Substitutions in an antibody Fv against a YcgL domain protein

The target was the YcgL domain-containing protein EH207_09265 from Pseudomonadota: MFCAIYRSSKRDQTYLYVEKKDDFSRVPEALIKRFGTPHFAMLLPLDGSKKLANADIEKVKQALREEGFYLQVPPPPETLLKTLW

The starting binder was an antibody Fv, numbered here sequentially along each chain: VH: QVQLVQSGAEVKKPGASVKVSCKASGYTSDDSIMNWMRQAPGQGLEWMGWIKELISHPKYADKFQGRVTFTLDTSISTAYMELSRLRSDDTAVYYCARSNQYDEAFHYWGQGTLVTVSS VL: DVVMTQSPLSLPVTLGQPASISCRSSQSLVTSSGNTNLHWYLQKPGQSPQLLIYKASNRASGVPDRFSGSGSGTDFTLKISRVEAEDVGVYYCMQYYRYPVTFGQGTKLEIK

A model of the two together, with the target as the first chain:
């Protein structure tokens, strides 16, 4: 089982995952507007054999099942992770 | 410094709607997610859903589907939660909390908004 | 729904002594990558909750090192090595592994 990953034309380090290559039918129109033209990057096996740099494969599988897409955005800067005690 | 400031307490009658605001100040990022929780008097916390701020994409807990709406006004850095067809068991303190895609922990919380539903 | 069960629900502790709070989930919270989507919050009297521990064992920035988290699978523990007056409040565990996101019922820590 595979999903398809696309790179954003408008935003750095931003990737869109969909269940089937070239099928964006379950992707919100507002997302596509901000994402721009999807540039195909790769097929990803969903069996857990390949480790993702900035995504959890089980969260990806859940989003694909429940919503039909997964949007990966750049990680937050370290300063946003501070908690005042 | 990130700060979430919520609108003031509200008193509503059954059947009405309430709209709670959550204004963010300080830094925001593409991965920011605004979560909404509530806490009935003397009880624990209950998650209502989130909205992904970059794309205005909401997700609602099934319990609230059809009654709750999350929206954003990015021009004033404010998120809104609107709950309709209120009933007495909706009386609670409502919280906004910001998380991110990566640890999904709630790093910043608003001060809470008491909504009282009584006849 | 994933049910989060905390024990004890009420925890009176002598100032300066250790405290331990248990959180048990109805389903495993460990992903195939080894990450654990279990977080701990403290709600001090009259305040909103605040993050203490994320992903079972990571102390949030600024949280004193007397707080620690551990656990695996379905059983998780929050420990306070030496309770101080400012630690009074209600402690909640939370899972963000499956929707809906769920919290434990809370553990009220008091100084006796």
């Amino acid at each position: 089982m595979f999903c398809a990953i696309y790179r954003s034309s408008k935003r750095d380090q931003t990737y869109l995952y969909v269940e089937k290559k070239d099928d964006f039918s379950r992707v919100p129109e507002a997302l596509i507007k901000r994402f721009g033209t999807p540039h195909f990057a790769m097929l990803l096996p969903l069996d857990g054999s390949k480790k993702l740099a900035n995504a959890d494969i089980e969260k990806v599988k859940q989003a694909l099942r429940e919503e039909g897409f997964y949007l990966q955005v750049p990680p937050p800067p370290e300063t946003l992770l501070k908690t005042l005690w | 410094q990130v700060q979430l400031v919520q609108s003031g307490a509200e008193v509503k009658k059954p059947g009405a709607s309430v709209k709670v605001s959550c204004k963010a100040s300080g830094y925001t990022s593409d991965d920011s997610i605004m979560n909404w929780m509530r806490q009935a008097p003397g009880q624990g916390l209950e998650w209502m859903g989130w909205i992904k701020e970059l794309i205005s994409h909401p997700k609602y807990a099934d319990k609230f589907q059809g009654r709750v709406t999350f929206t954003l006004d990015t021009s004033i850095s404010t998120a809104y939660m609107e709950l309709s067809r209120l009933r007495s068991d909706d009386t609670a303190v409502y919280y906004c909390a910001r998380s991110n895609q990566y640890d999904e922990a709630f790093h910043y919380w608003g001060q809470g908004t008491l909504v009282t539903v009584s006849s | 729904d994933v049910v989060m069960t905390q024990s004890p629900l009420s925890l009176p502790v002598t100032l300066g002594q250790p405290a331990s709070i248990s959180c048990r989930s109805s389903q495993s919270l460990v992903t195939s990558s080894g990450n654990t989507n279990l977080h701990w919050y403290l709600q001090k009297p009259g305040q909103s909750p605040q993050l203490l521990i994320y992903k079972a064992s990571n102390r949030a920035s600024g949280v004193p090192d007397r707080f620690s988290g551990s656990g695996s699978g379905t059983d998780f523990t929050l420990k306070i090595s030496r309770v101080e007056a400012e630690d009074v409040g209600v402690y909640y565990c939370m899972q963000y592994y499956r929707y809906p996101v769920t919290f434990g019922q809370g553990t009220k820590l008091e100084i006796k």

All structures were modelled, and computation, not experiment, decided whether a substitution strengthened binding, weakened it or left it alone.

The site on the target included a hydrophobic patch around Leu31, Phe69 and Leu71, a charged stretch from Asp56 to Glu67, and a proline run, Pro74 to Pro77, leading toward the terminal Trp85. Heavy-chain loops covered the patch and the prolines, both chains met the charged stretch, and the light-chain framework surrounded the tryptophan. Each step was compared with the parent sequence, meaning the best design up to that point.

The first step was heavy-chain Leu54Tyr, in CDR-H2. The leucine lay against target Arg11 and Arg34, with a backbone hydrogen bond to the latter. Predicted affinity stayed about level, and the parent sequence was kept. The pose shifted, placing the tyrosine against target Pro28, Ala30, Leu31, Phe69 and Leu71, while heavy-chain His57 lost its contacts. Gains and losses may have cancelled.

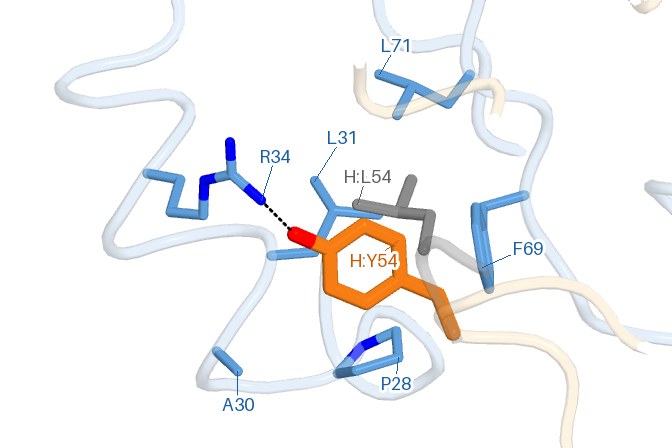
Heavy-chain Leu54Tyr near target Pro28, Leu31 and Phe69, with the old binder overlaid on the new pose, the old side chain gray, the new one orange and target residues blue. In every panel, a dashed line is a polar contact in that particular model; a bond that most other predictions lack is treated as absent in the text.

Heavy-chain Glu104Arg replaced a CDR-H3 glutamate that formed a salt bridge with target Lys59. Computed binding went down sharply. The variant could not be placed reliably on the target, but the likely cause was turning an attraction into a repulsion between two positive charges.

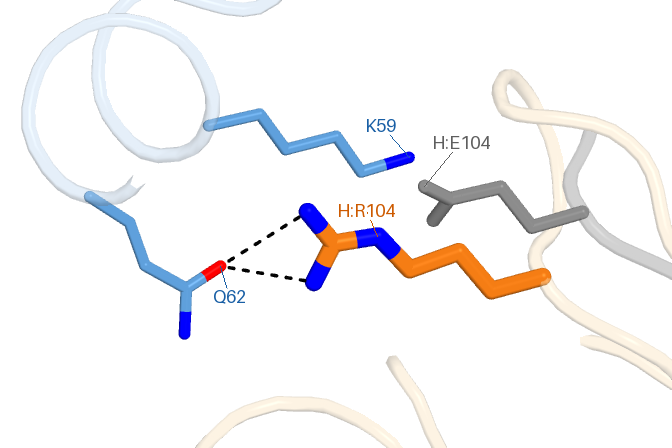
Heavy-chain Glu104Arg with target Lys59 and Gln62.

In heavy-chain His57Tyr, the original CDR-H2 histidine hydrogen-bonded to target Glu67 and rested on Phe69. Predicted affinity increased, and this variant became the parent sequence. The tyrosine gave up the hydrogen bond but lay against target Pro28, Glu67 and Phe69, suggesting that its larger ring fitted the edge of the hydrophobic patch better.

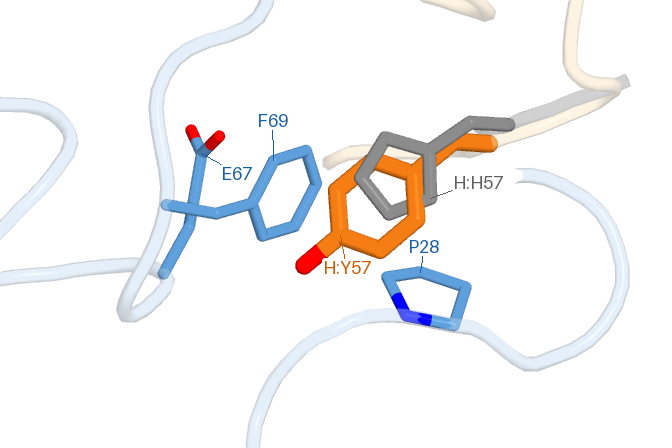
Heavy-chain His57Tyr with target Pro28, Glu67 and Phe69.

Nearby, heavy-chain Ile55Leu altered a side chain seated on target Leu31, Phe69 and Leu71. The result was a large decrease in predicted affinity. Leucine reached target Arg34 but left Phe69, and other contacts disappeared, including that of heavy-chain Tyr57 with target Pro28. Because these isomers differ only in branching, shape probably mattered here beyond hydrophobicity.

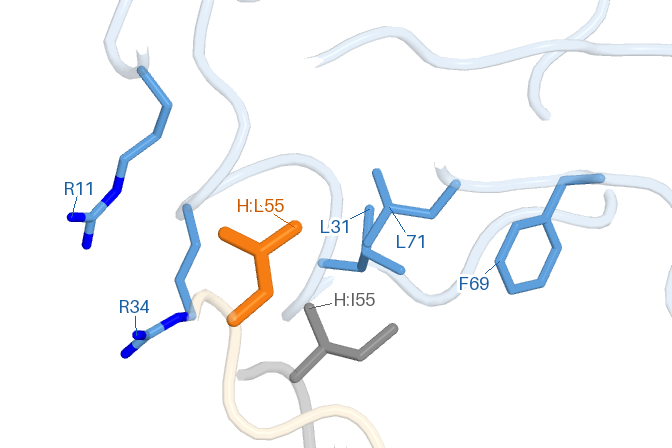
Heavy-chain Ile55Leu with target Leu31, Arg34, Phe69 and Leu71.

Light-chain Arg59Tyr changed a CDR-L2 residue that had no lasting contact with the target. Computed binding was essentially unchanged, so arginine stayed. The tyrosine found no partner either, which probably explains the tolerance.

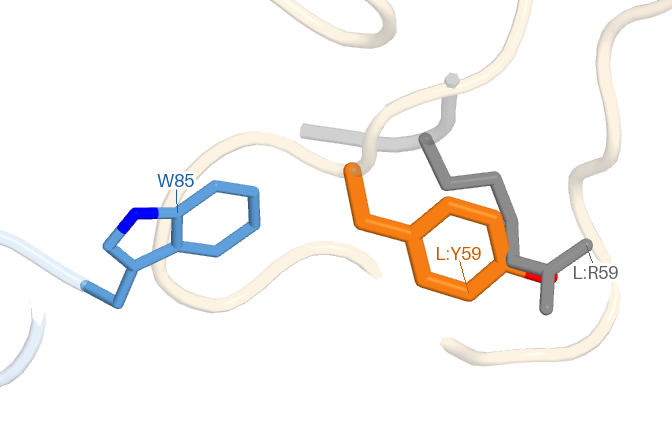
Light-chain Arg59Tyr with target Trp85.

The next step paired heavy-chain Asp31Met/light-chain Tyr97Phe. The aspartate touched target Pro76, and the tyrosine's backbone hydrogen-bonded to target Lys59. Computed binding went down, and neither substitution was kept. Both contacts survived, and the phenylalanine added one with target Glu58, so the contacts do not explain the decline or show which substitution caused it.

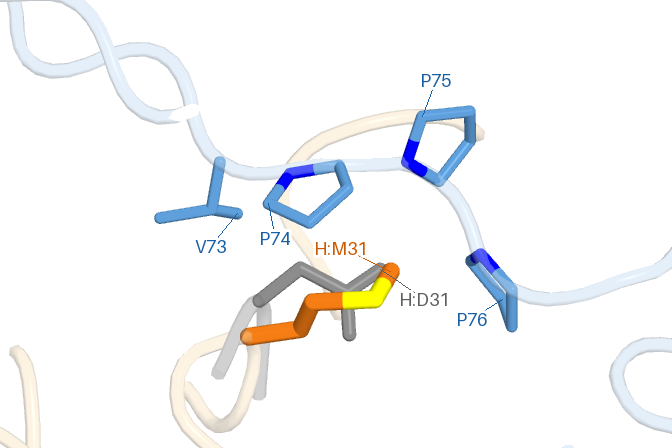
Heavy-chain Asp31Met with target Val73 and Pro74 to Pro76.

Heavy-chain Asp31Ser revisited the CDR-H1 aspartate beside target Pro76. Computed binding went up, and serine entered the parent sequence. It only grazed target Val73, Pro74 and Pro76, while heavy-chain Lys52 gained a salt bridge with target Glu67. A small neutral residue may be easier to accommodate beside this nonpolar stretch than a carboxylate, which is costly to strip of water.

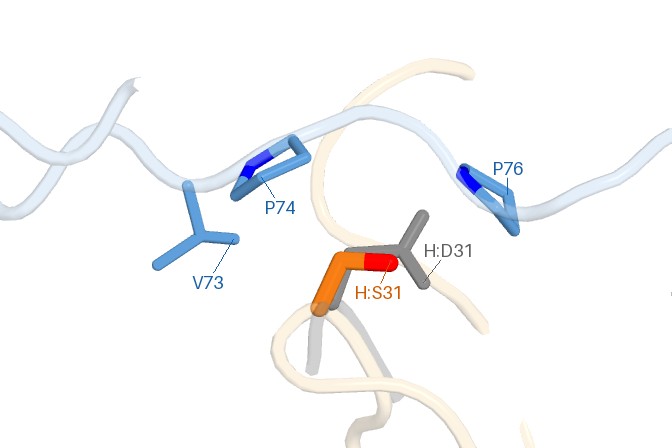
Heavy-chain Asp31Ser with target Val73, Pro74 and Pro76.

In the same loop, heavy-chain Tyr27His exchanged a ring that leaned on target Pro77 and Leu80. Predicted affinity hardly moved, and tyrosine was retained. The histidine merely brushed target Leu80, suggesting that the original packing contributed little.

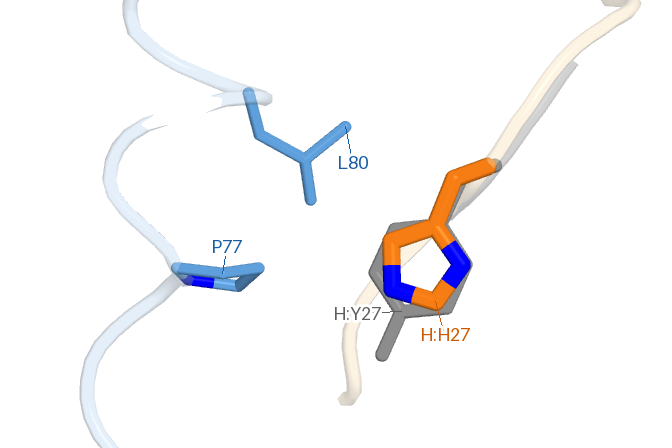
Heavy-chain Tyr27His with target Pro77 and Leu80.

Heavy-chain Tyr108Asp replaced a CDR-H3 tyrosine that sat against target Leu80 and hydrogen-bonded to the backbone of Thr79, Leu80 and Lys82. Predicted affinity decreased. The aspartate made no persistent contact, and the bridge from heavy-chain Lys52 to target Glu67 was lost. A short, charged side chain presumably could not stand in for the ring against leucine.

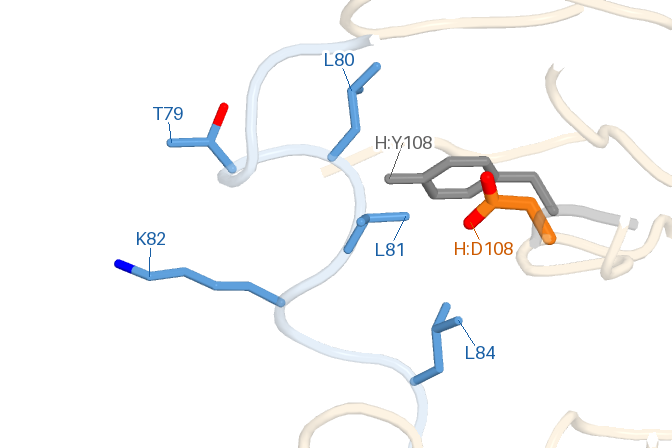
Heavy-chain Tyr108Asp with target Thr79, Leu80, Leu81 and Lys82.

Heavy-chain Asp30Gly/Leu54Phe changed two loops at once. The aspartate formed a salt bridge with target Arg11 and touched Val73, while the leucine met target Arg34. Computed binding went down steeply. In a shifted pose, the glycine was out of contact and the phenylalanine lay against target Arg11, Arg34 and Leu71. Losing the salt bridge is a plausible cause, but its effect cannot be separated from that of the added ring.

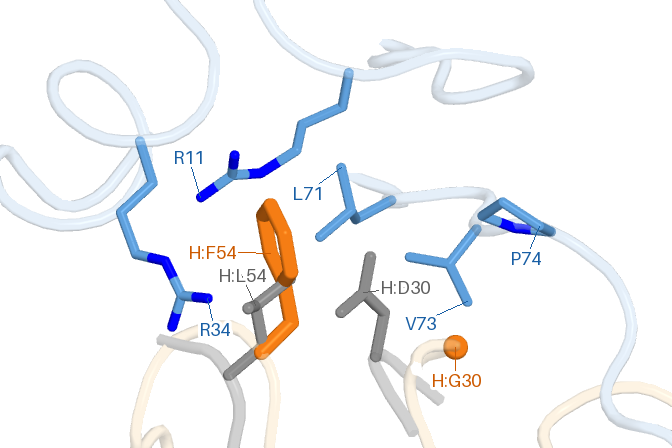
Heavy-chain Asp30Gly/Leu54Phe with target Arg11, Arg34, Leu71 and Val73.

In CDR-L1, light-chain Ser33Asp/Asn37Trp replaced a serine hydrogen-bonded to target Asp56 and an asparagine that scarcely reached target Lys59. Predicted affinity increased, and both substitutions joined the parent sequence. The tryptophan lay against target Asp56 and Lys59. The aspartate touched target Asp56 and Ile57 and hydrogen-bonded to the Ile57 backbone. These additions apparently outweighed the close approach of two negative charges and some lost contacts with target Thr83, although neither substitution was tested alone.

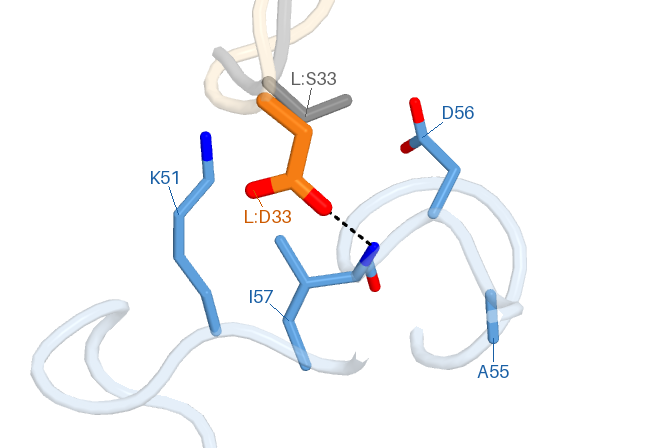
Light-chain Ser33Asp with target Ala55, Asp56 and Ile57.

Light-chain Tyr97Val removed a CDR-L3 ring that by then made only glancing contact with target Lys59 and Gln62. Computed binding held about steady, leaving the parent sequence in place. The valine's backbone hydrogen-bonded to target Gln62, and heavy-chain Glu104 gained packing against target Lys59. The ring seemed dispensable in this setting.

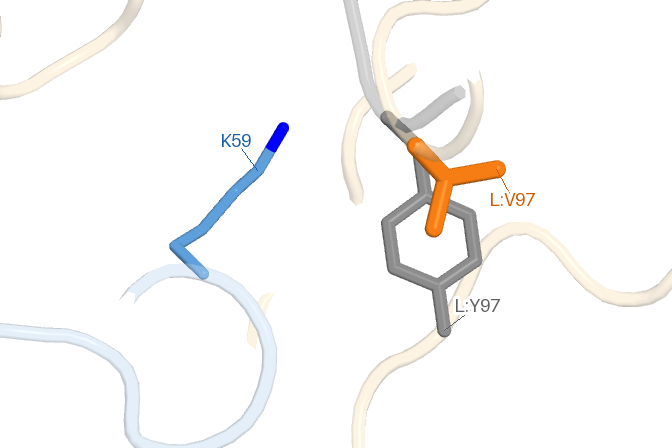
Light-chain Tyr97Val with target Lys59.

Heavy-chain Leu54Trp returned to the leucine that rested on target Arg34 and bonded to it through its own backbone. A decrease in predicted affinity followed. Tryptophan kept the hydrogen bond but settled against target Leu71 and Val73 instead, and heavy-chain Ser29 lost touch with target Pro76. The bulky indole may have disturbed the neighbouring loop's fit.

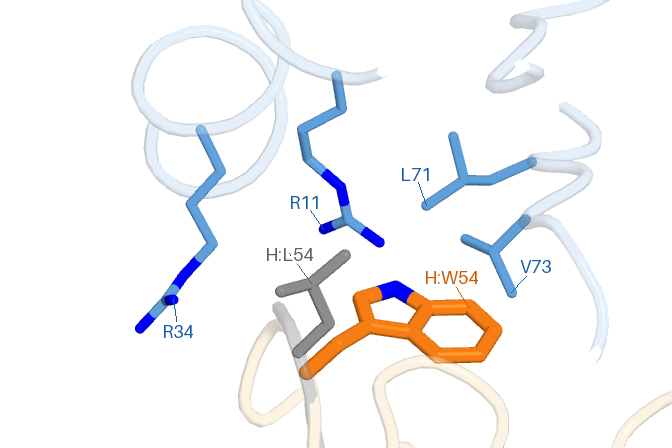
Heavy-chain Leu54Trp with target Arg34, Leu71 and Val73.

Heavy-chain Tyr108Phe took the hydroxyl from the tyrosine that touched target Leu80 and bonded to the surrounding backbone. Predicted affinity was about the same, and the substitution was not carried forward. Phenylalanine lacked those hydrogen bonds but contacted target Leu80 and Leu81. Set beside the aspartate variant, this suggests that ring packing mattered more than the hydroxyl.

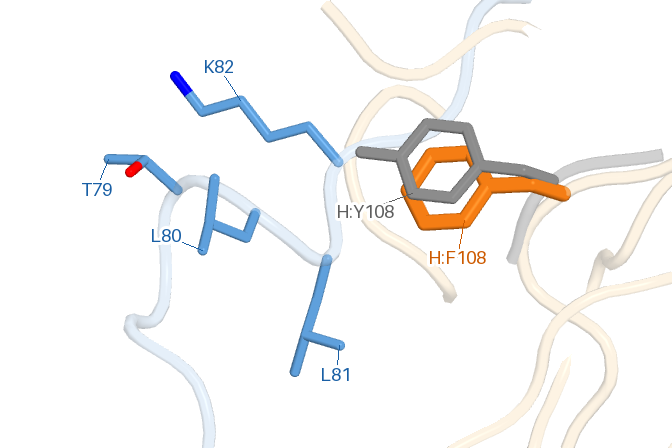
Heavy-chain Tyr108Phe with target Thr79, Leu80, Leu81 and Lys82.

Heavy-chain Tyr57Trp/Tyr102Trp enlarged two rings. The first lay on target Pro28, Glu67 and Phe69; the second, in CDR-H3, covered target Asn54 and Val73 through Pro76 and hydrogen-bonded to the Val73 backbone. Computed binding went down. Heavy-chain Trp57 traded packing against target Glu67 for a hydrogen bond, while heavy-chain Trp102 left target Val73 and bonded to the Pro74 backbone. One or both indoles may have fitted less well than tyrosine.

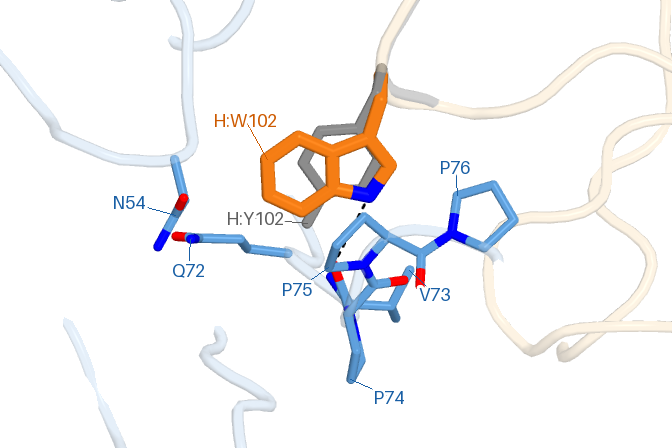
Heavy-chain Tyr102Trp with target Asn54, Val73 and Pro74 to Pro76.

The best design combined heavy-chain Asp31Ser/His57Tyr with light-chain Ser33Asp/Asn37Trp. Its computed binding was far stronger than that of the starting binder, and its interface was modelled with confidence.

Its sequence was: VH: QVQLVQSGAEVKKPGASVKVSCKASGYTSDSSIMNWMRQAPGQGLEWMGWIKELISYPKYADKFQGRVTFTLDTSISTAYMELSRLRSDDTAVYYCARSNQYDEAFHYWGQGTLVTVSS VL: DVVMTQSPLSLPVTLGQPASISCRSSQSLVTSDGNTWLHWYLQKPGQSPQLLIYKASNRASGVPDRFSGSGSGTDFTLKISRVEAEDVGVYYCMQYYRYPVTFGQGTKLEIK

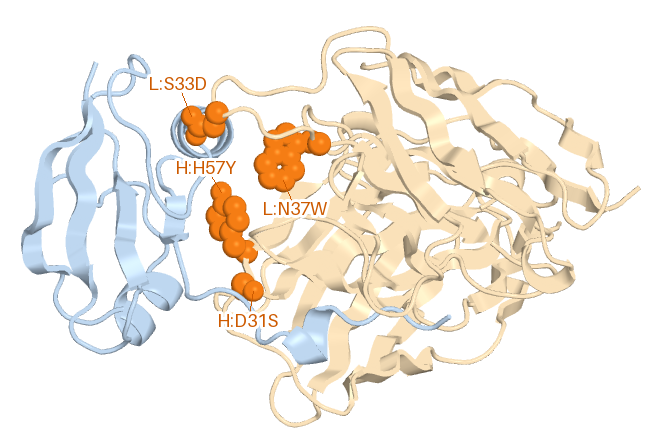
The whole final complex, with the target pale blue, the binder pale orange and side chains that differ from the start as orange spheres.

Against the target's hydrophobic patch, the predictions favored heavy-chain Ile55 and Tyr57, with no advantage from an aromatic replacement for heavy-chain Leu54. Along the prolines, they favored a small neutral residue at heavy-chain position 31 and, on the evidence of a paired step, keeping heavy-chain Tyr102. Beside target Leu80, heavy-chain position 108 accepted either tyrosine or phenylalanine.

Among the charged contacts, the predictions favored heavy-chain Glu104 opposite target Lys59, the light-chain Asp33 and Trp37 pair around target Asp56, and, less certainly, heavy-chain Asp30 opposite target Arg11. Light-chain Leu42, Leu52, Pro64 and Phe67 enclosed target Trp85 but were never varied. The changes to avoid, by these predictions, were a positive charge at heavy-chain position 104, altered branching at 55, a short acid at 108 and tryptophan at 54.